Substitutions in a nanobody against acylphosphatase

The target, acylphosphatase: MKKRLEAKVYGRVQVVMFRDFTQRNARKLGLTGFARNETDGTVWVVAEGEEEKLKLLLAKLNRGPMFARVEEVEIEWKEPSGKFRDFAIEYAN

The starting nanobody (both chains are numbered sequentially as shown): QVQLQESGGGLVQPGGSLRLSCAASGFTLSSHAMYWVRQAPEKGLEWVSTILSKTGKTYYADSVKGRFTVSRDNAKNTLYLQMNSLKPEDAAQYYCAKRKFSDRPFAYDYRGQGTQVTVSS

A model of the two together, with the target as the first chain:
Amino acid sequence: MKKRLEAKVYGRVQVVMFRDFTQRNARKLGLTGFARNETDGTVWVVAEGEEEKLKLLLAKLNRGPMFARVEEVEIEWKEPSGKFRDFAIEYAN
Amino acid sequence: QVQLQESGGGLVQPGGSLRLSCAASGFTLSSHAMYWVRQAPEKGLEWVSTILSKTGKTYYADSVKGRFTVSRDNAKNTLYLQMNSLKPEDAAQYYCAKRKFSDRPFAYDYRGQGTQVTVSS
């Protein structure tokens, strides 16, 4: 069943290739959406696709790449927008 | 219906302290991540602080770390911002906020009129 996962990732997460890590894992899982660094030091992740695949992505986000320190992941589950065609890295502004 | 009401602003001298309050109605404040944001005249919104719903963990902008403390009182459904060692650059309209839901970039959903903090010698 297709769903939307919104995640805000807190910790040491912006200087450790977190968005690249997220993009690669999302693409492998067939998920669409984006990841973006936020001015509050977090990474904002929006992902849409099969719920089981989204749960796998969430597990990856909680672990993070090698040099990340993921302290908390705030999540919300929503109905998918259907507007994404790939998984992008977005930039603030 | 969801409402947020900020209060506790005022005029203080540099180095002074204020405690802002945000009374929430129409939802349970502790069920959401809550944010303090501020806006100086002719400037955009600046994130100040976050308190997470589940853990209660707090985060702060670098410009306010060590000086500001966010907290909440679940029984009163009220969010607080304790501001110490206030500086002229802290002068702004302060708002409490929730996350604004959209398929675009993260945004704040603030609904109150805010409360003015003025710092002058």

All structures and binding outcomes described here are computed rather than measured.

Step 1. R99K, in the binder's CDR3, is predicted to make no real difference. The starting design cannot be placed on the target with any certainty, and in the variant K99 only grazes target W44. Exchanging one long, positively charged side chain for another probably changes the chemistry too little to matter. The starting design remains the baseline.

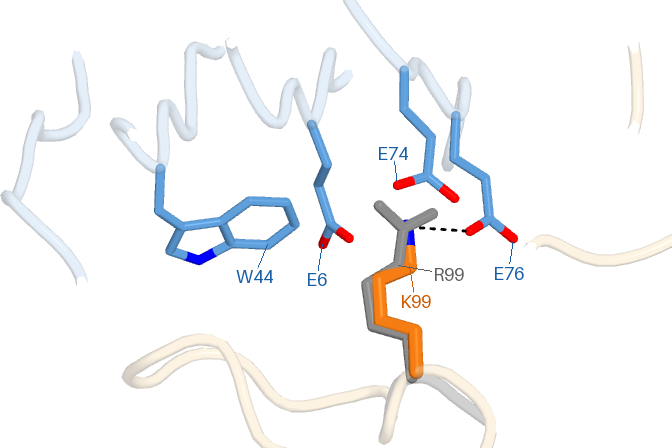
R99K with target E6, W44, E74 and E76; in the close-ups the old side chain is gray, the new one orange and the target's residues blue. Only one of the repeated predictions is pictured each time, with dashes for its possible hydrogen bonds; a bond that most other predictions lack is treated as absent in the text.

Step 2. F101K, also in CDR3, is computed to be unfavorable. Neither version has a well-defined binding mode, so there are no contacts to explain the result. Chemically, the substitution gives up a flat hydrophobic ring for a flexible, charged chain. F101 stays.

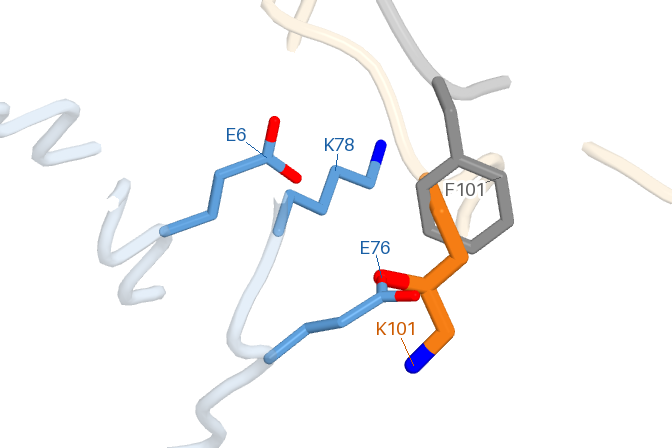
F101K, shown with target E6, E76 and K78.

Step 3. Y59W, in CDR2, is predicted to be tolerated, with no gain. The binder's placement is as uncertain with the larger aromatic ring as with the smaller one, which leaves nothing structural to interpret. The baseline is unchanged.

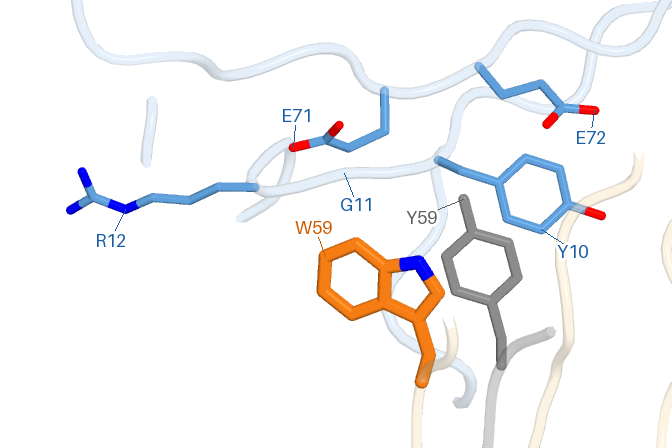
Y59W, with target Y10, G11, R12, E71 and E72.

Step 4. R99I, in CDR3, is predicted to improve binding. Where the arginine design had no reliable placement, this one settles onto the target's strands, with I99 resting against target K8 and W44. A branched hydrocarbon suits both the indole of W44 and the aliphatic stem of K8. It also avoids bringing a positive charge near that lysine, a plausible drawback of both arginine and lysine at this position. R99I becomes the baseline.

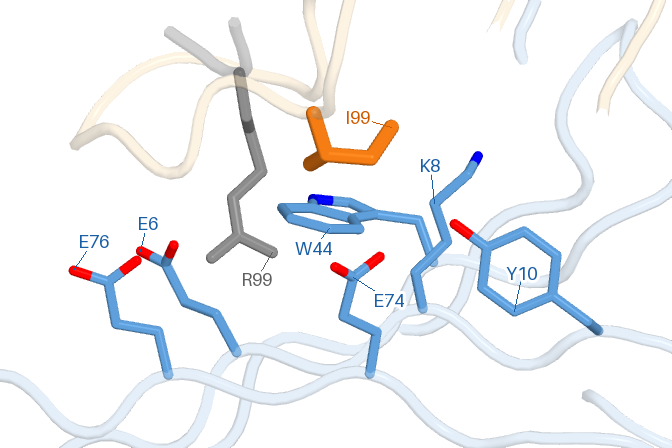
R99I alongside target E6, K8, Y10, W44, E74 and E76.

Step 5. Further along CDR3, Y108D is computed to be neutral. Y108 only brushes target D40, and the aspartate finds no lasting partner. Elsewhere, binder P105 comes to lie against target W44, while binder Y35 loses its hydrogen bond and packing with target Y10, and binder K54 no longer rests on target E72. The rearrangement brings no apparent benefit, and Y108 is retained.

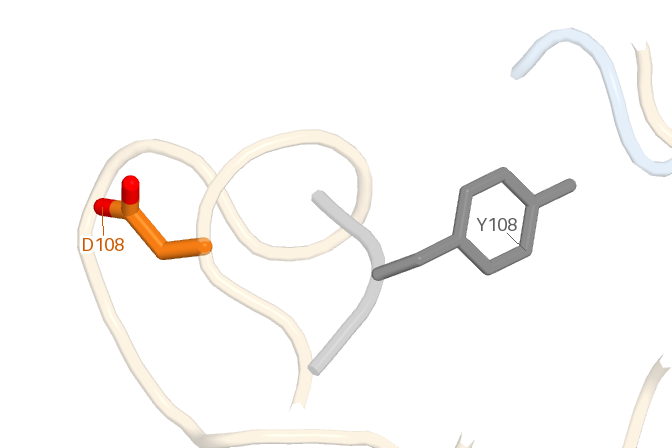
Y108D, with the old binder laid onto the new pose and no target residue close enough to draw.

Step 6. F101R, in CDR3, is predicted to be severely damaging. In the baseline, F101 nestles among target E6, W44, E74, I75 and E76, and makes a backbone hydrogen bond with target K78. With arginine, the complex no longer has a dependable arrangement. The glutamates might seem to invite a positive charge, but lysine also fares poorly here in step 2. The likely reading is that their aliphatic stems, together with W44 and I75, form a surface suited to a hydrophobic ring. F101 is kept.

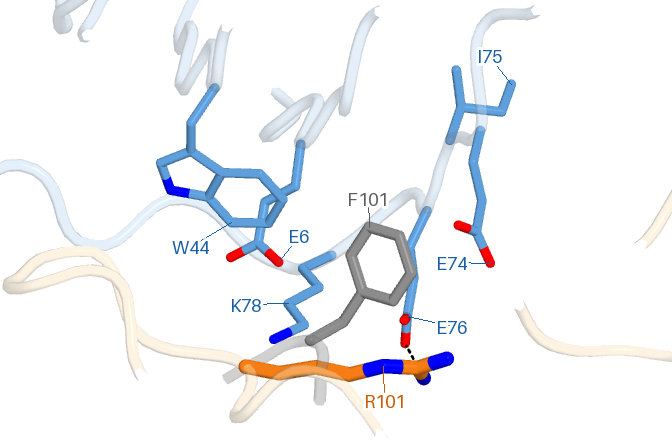
F101R among target E6, W44, E74, I75, E76 and K78.

Step 7. In CDR1, H32D gives a predicted loss. H32 makes only glancing contact with target E74, yet the aspartate variant cannot be placed reliably. A carboxylate this near E74 may be repelled by it, so even a marginal contact could restrict which charge a position accepts. The baseline keeps H32.

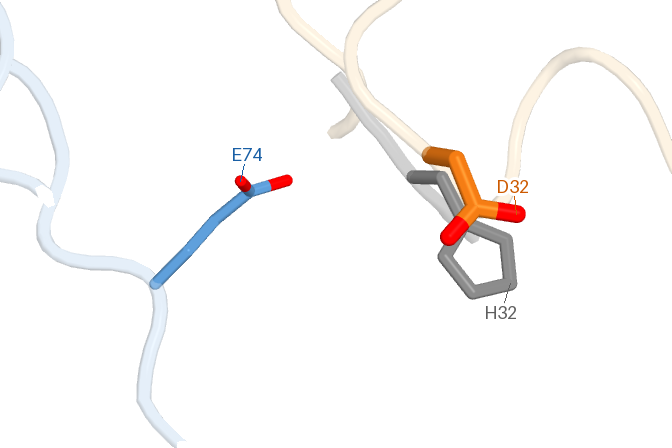
H32D, shown with target E74.

Step 8. K57N, in CDR2, is predicted to be tolerated. K57 lies against target E71 and forms a salt bridge with it, but also sits near the positive charge of target R69. Asparagine keeps the packing and hydrogen-bonds to E71, as binder Y59 now does too. The new hydrogen bonds and the relief from repulsion plausibly offset the lost salt bridge. With no net gain, K57 stays.

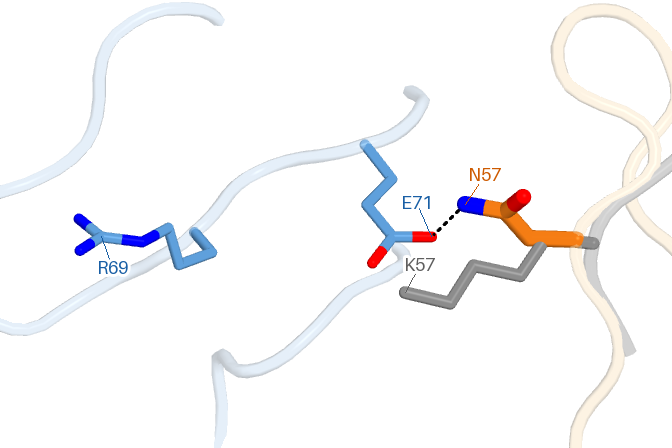
K57N with target R69 and E71.

Step 9. L52R, in CDR2, is computed to be strongly unfavorable. L52 sits against target Y10 and E72, whereas the arginine variant has no settled binding mode. Although arginine could in principle pair with E72, the position seems to depend on a compact hydrophobic group meeting the tyrosine ring and the glutamate's stem. The substitution is dropped.

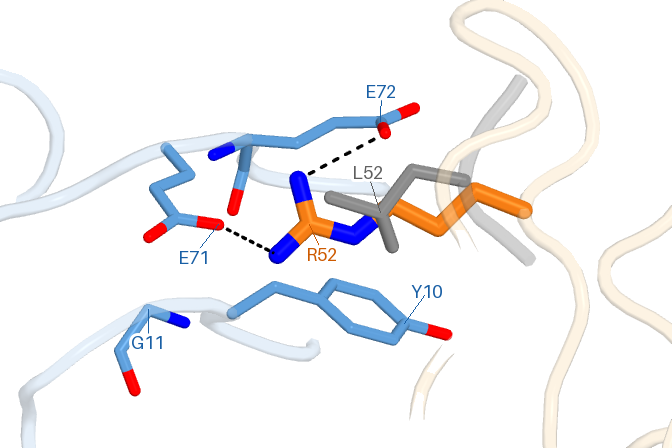
L52R beside target Y10, G11, E71 and E72.

Step 10. D103E, in CDR3, leaves predicted binding about where it was. D103 lies near the like charge of target E6, and the longer glutamate has no persistent contact with the target at all. Since escaping that proximity brings no gain, the repulsion is probably mild. D103 remains in the baseline.

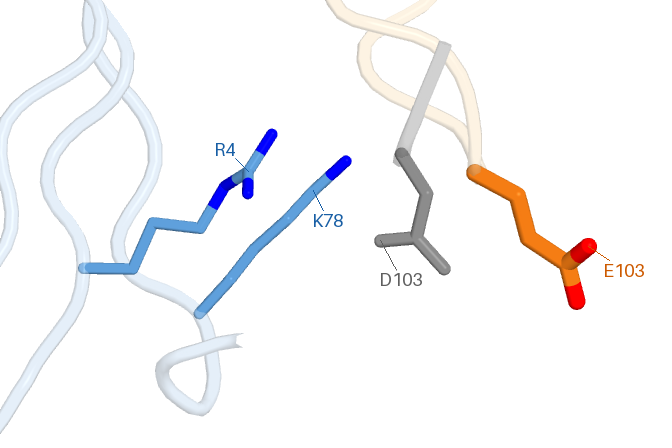
D103E, shown with target R4 and K78.

Step 11. Y59N, in CDR2, is computed to be neutral. Y59 skims target G11 and E71; the asparagine instead skims target D40, and binder Y35 gains a hydrogen bond to that same aspartate. As tryptophan also makes little difference in step 3, position 59 looks peripheral. The baseline stands.

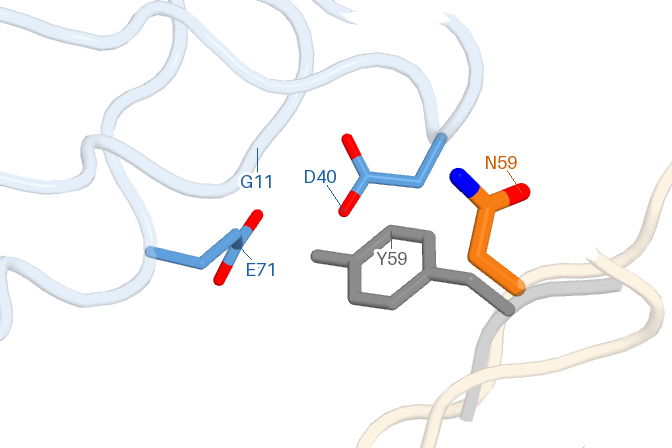
Y59N with target G11, D40 and E71.

Step 12. L52Y, in CDR2, brings a large predicted loss. The leucine's fit against target Y10 and E72 gives way to a complex with no clear geometry. Tyrosine is uncharged, so charge alone cannot account for both this result and step 9. Both replacements are longer and more polar than leucine, which suggests a tight, nonpolar space. L52 is retained.

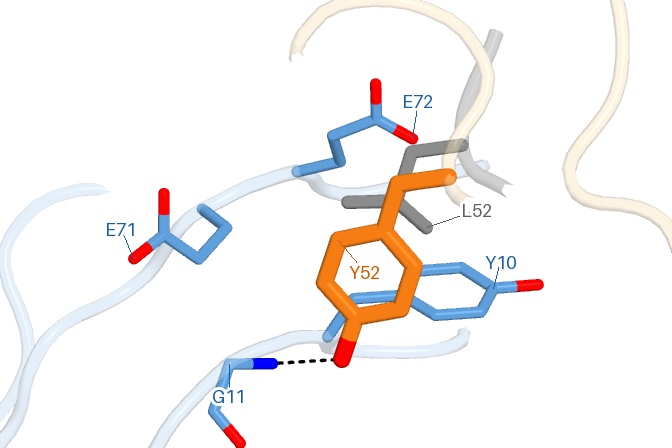
L52Y beside target Y10, G11, E71 and E72.

Step 13. D103W, in CDR3, is predicted to impair binding severely. The aspartate's only notable interaction in the baseline is its closeness to negatively charged target E6, so the contacts do not explain why the tryptophan variant loses its defined placement. Given that glutamate is tolerated, the loop may need an acidic residue here, or may simply lack room for an indole. D103 stays.

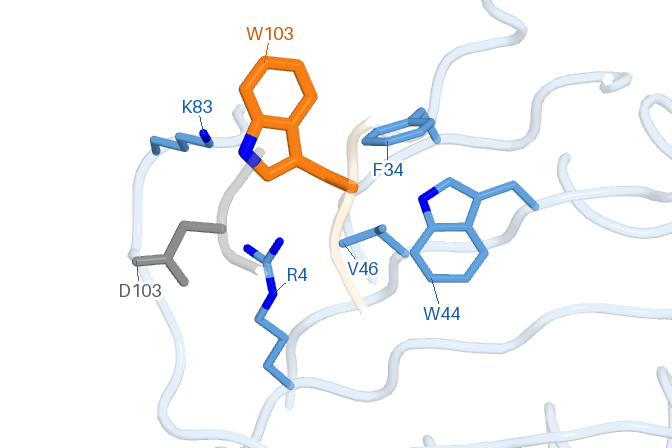
D103W, with the variant laid onto the earlier design's pose and target R4, F34, W44, V46 and K83 drawn.

Step 14. T58A, in CDR2, is predicted to be tolerated, without benefit. Neither threonine nor alanine engages the target consistently. Nearby, binder T50 picks up packing against target Y10 while binder K54 loses its packing against target E72, apparently an even exchange. The substitution is not carried forward.

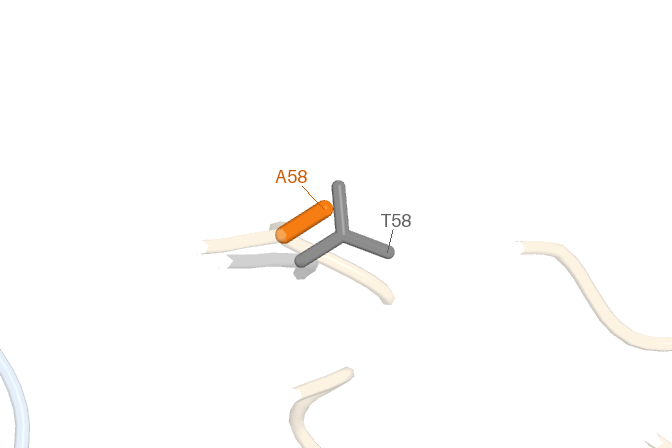
T58A, with no target residue near enough to be drawn.

Step 15. I99W, in CDR3, is predicted to be highly advantageous. Tryptophan preserves the isoleucine's contacts with target K8 and W44 and extends to target E38. Around it, binder T50 meets target Y10, binder Y108 hydrogen-bonds to target D40, and binder D103 is no longer close to target E6, although binder S53 gives up a hydrogen bond to target E72. The broad indole probably covers a surface that isoleucine only partly fills, still without the positive charge of arginine or lysine. This variant is the new baseline.

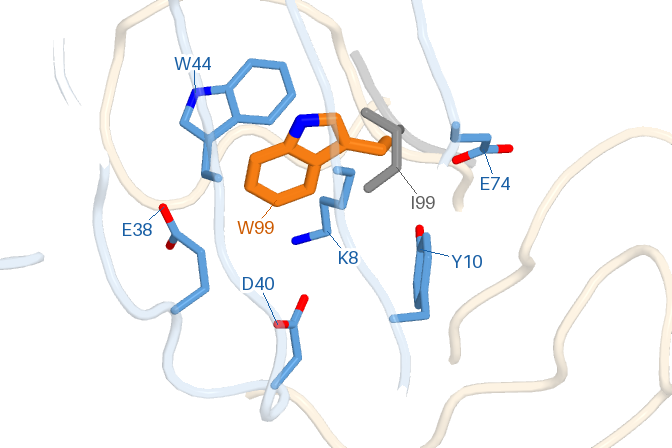
I99W among target K8, Y10, E38, D40, W44 and E74.

Step 16. D103E, now in the CDR3 that carries W99, is computed to be neutral. In this baseline, D103 forms salt bridges with target R4 and K83 and leans on target F34. Glutamate keeps all of these, adding packing against R4 and a backbone hydrogen bond with target R36, while binder S102 loses its backbone hydrogen bond with target E6. Either carboxylate seems able to reach the basic residues, and D103 is kept.

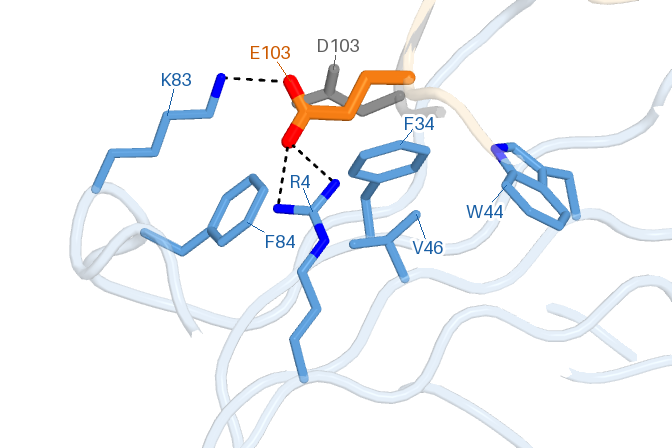
D103E with target R4, F34, W44, V46, K83 and F84.

Step 17. F106N, in CDR3, gives a predicted gain. F106 has only slight contact with target E38, T39 and N93, whereas asparagine makes a backbone hydrogen bond with E38 and a hydrogen bond to T39. Binder Y35 replaces binder Y108 as a hydrogen-bond partner of target D40. Binder D103 gains a backbone hydrogen bond with target R36 but again approaches target E6, and binder S102 loses its backbone bond with E6. A small polar group probably suits this polar edge better than a ring with little to bury against. F106N joins the baseline.

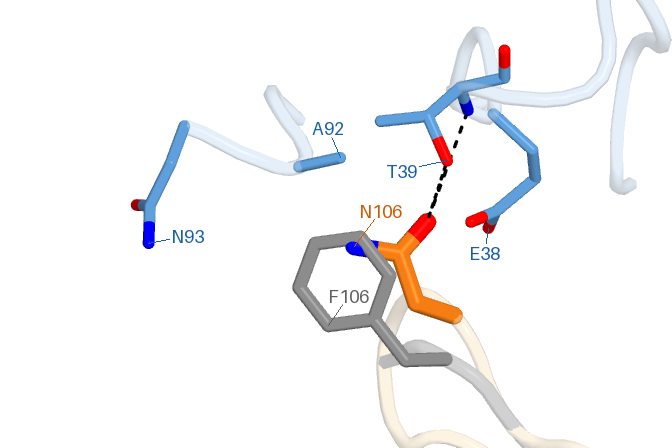
F106N alongside target E38, T39, A92 and N93.

Step 18. P105D, in CDR3, is predicted to be damaging. The proline rests against target R36 and A92, but aspartate holds no stable contact, even with that arginine. Its neighbors shift too: binder F101 leaves target W44 and meets target A7 and K8, binder S102 loses its backbone hydrogen bond with W44, and binder D103 loses its salt bridge with target R4. A hydrogen bond regained between binder S53 and target E72 does not appear to compensate. Proline may both supply packing and hold the loop in shape, and it is retained.

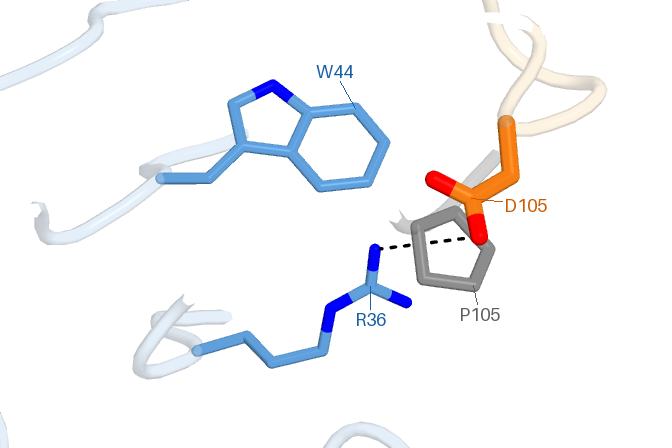
P105D, with the old binder laid onto the new pose and target R36 and W44 drawn.

The best design of the series is the baseline from step 17. It differs from the start by R99W and F106N, has a confidently modelled interface, and is predicted to bind far better.

Its sequence: QVQLQESGGGLVQPGGSLRLSCAASGFTLSSHAMYWVRQAPEKGLEWVSTILSKTGKTYYADSVKGRFTVSRDNAKNTLYLQMNSLKPEDAAQYYCAKWKFSDRPNAYDYRGQGTQVTVSS

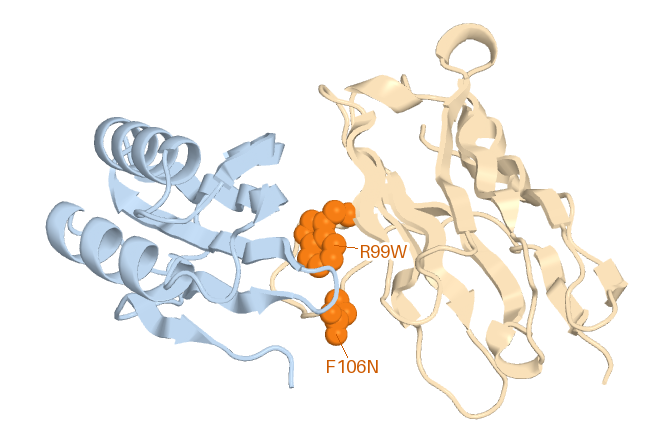
The whole final complex, with the target pale blue, the binder pale orange and the side chains that differ from the start, W99 and N106, as orange spheres.

For this target, the predictions favor hydrophobic side chains laid across the strands, despite the many charges there. In CDR3, binder W99 and F101 both meet target W44. Position 99 does best with a large aromatic, less well with isoleucine and worst with a positive charge, and position 101 prefers phenylalanine to either lysine or arginine. A second patch centers on target Y10, which is covered by binder A33, Y35, T50 and L52. Of these only position 52 is varied, and it favors compact leucine. Backbone hydrogen bonds from CDR1 and CDR2 to target E74 and E72 border this patch.

Around that core, the predictions favor an acidic residue of either length at binder position 103, facing target R4 and K83, along with proline at 105 and a small hydrogen-bonding side chain such as asparagine at 106. Binder positions 57, 58, 59 and 108 accept the substitutions tried but gain nothing from them. What the predictions argue against in the binder is positive charge at 99 or 101, longer and more polar side chains at 52, a bulky aromatic at 103, and aspartate at 32 or 105.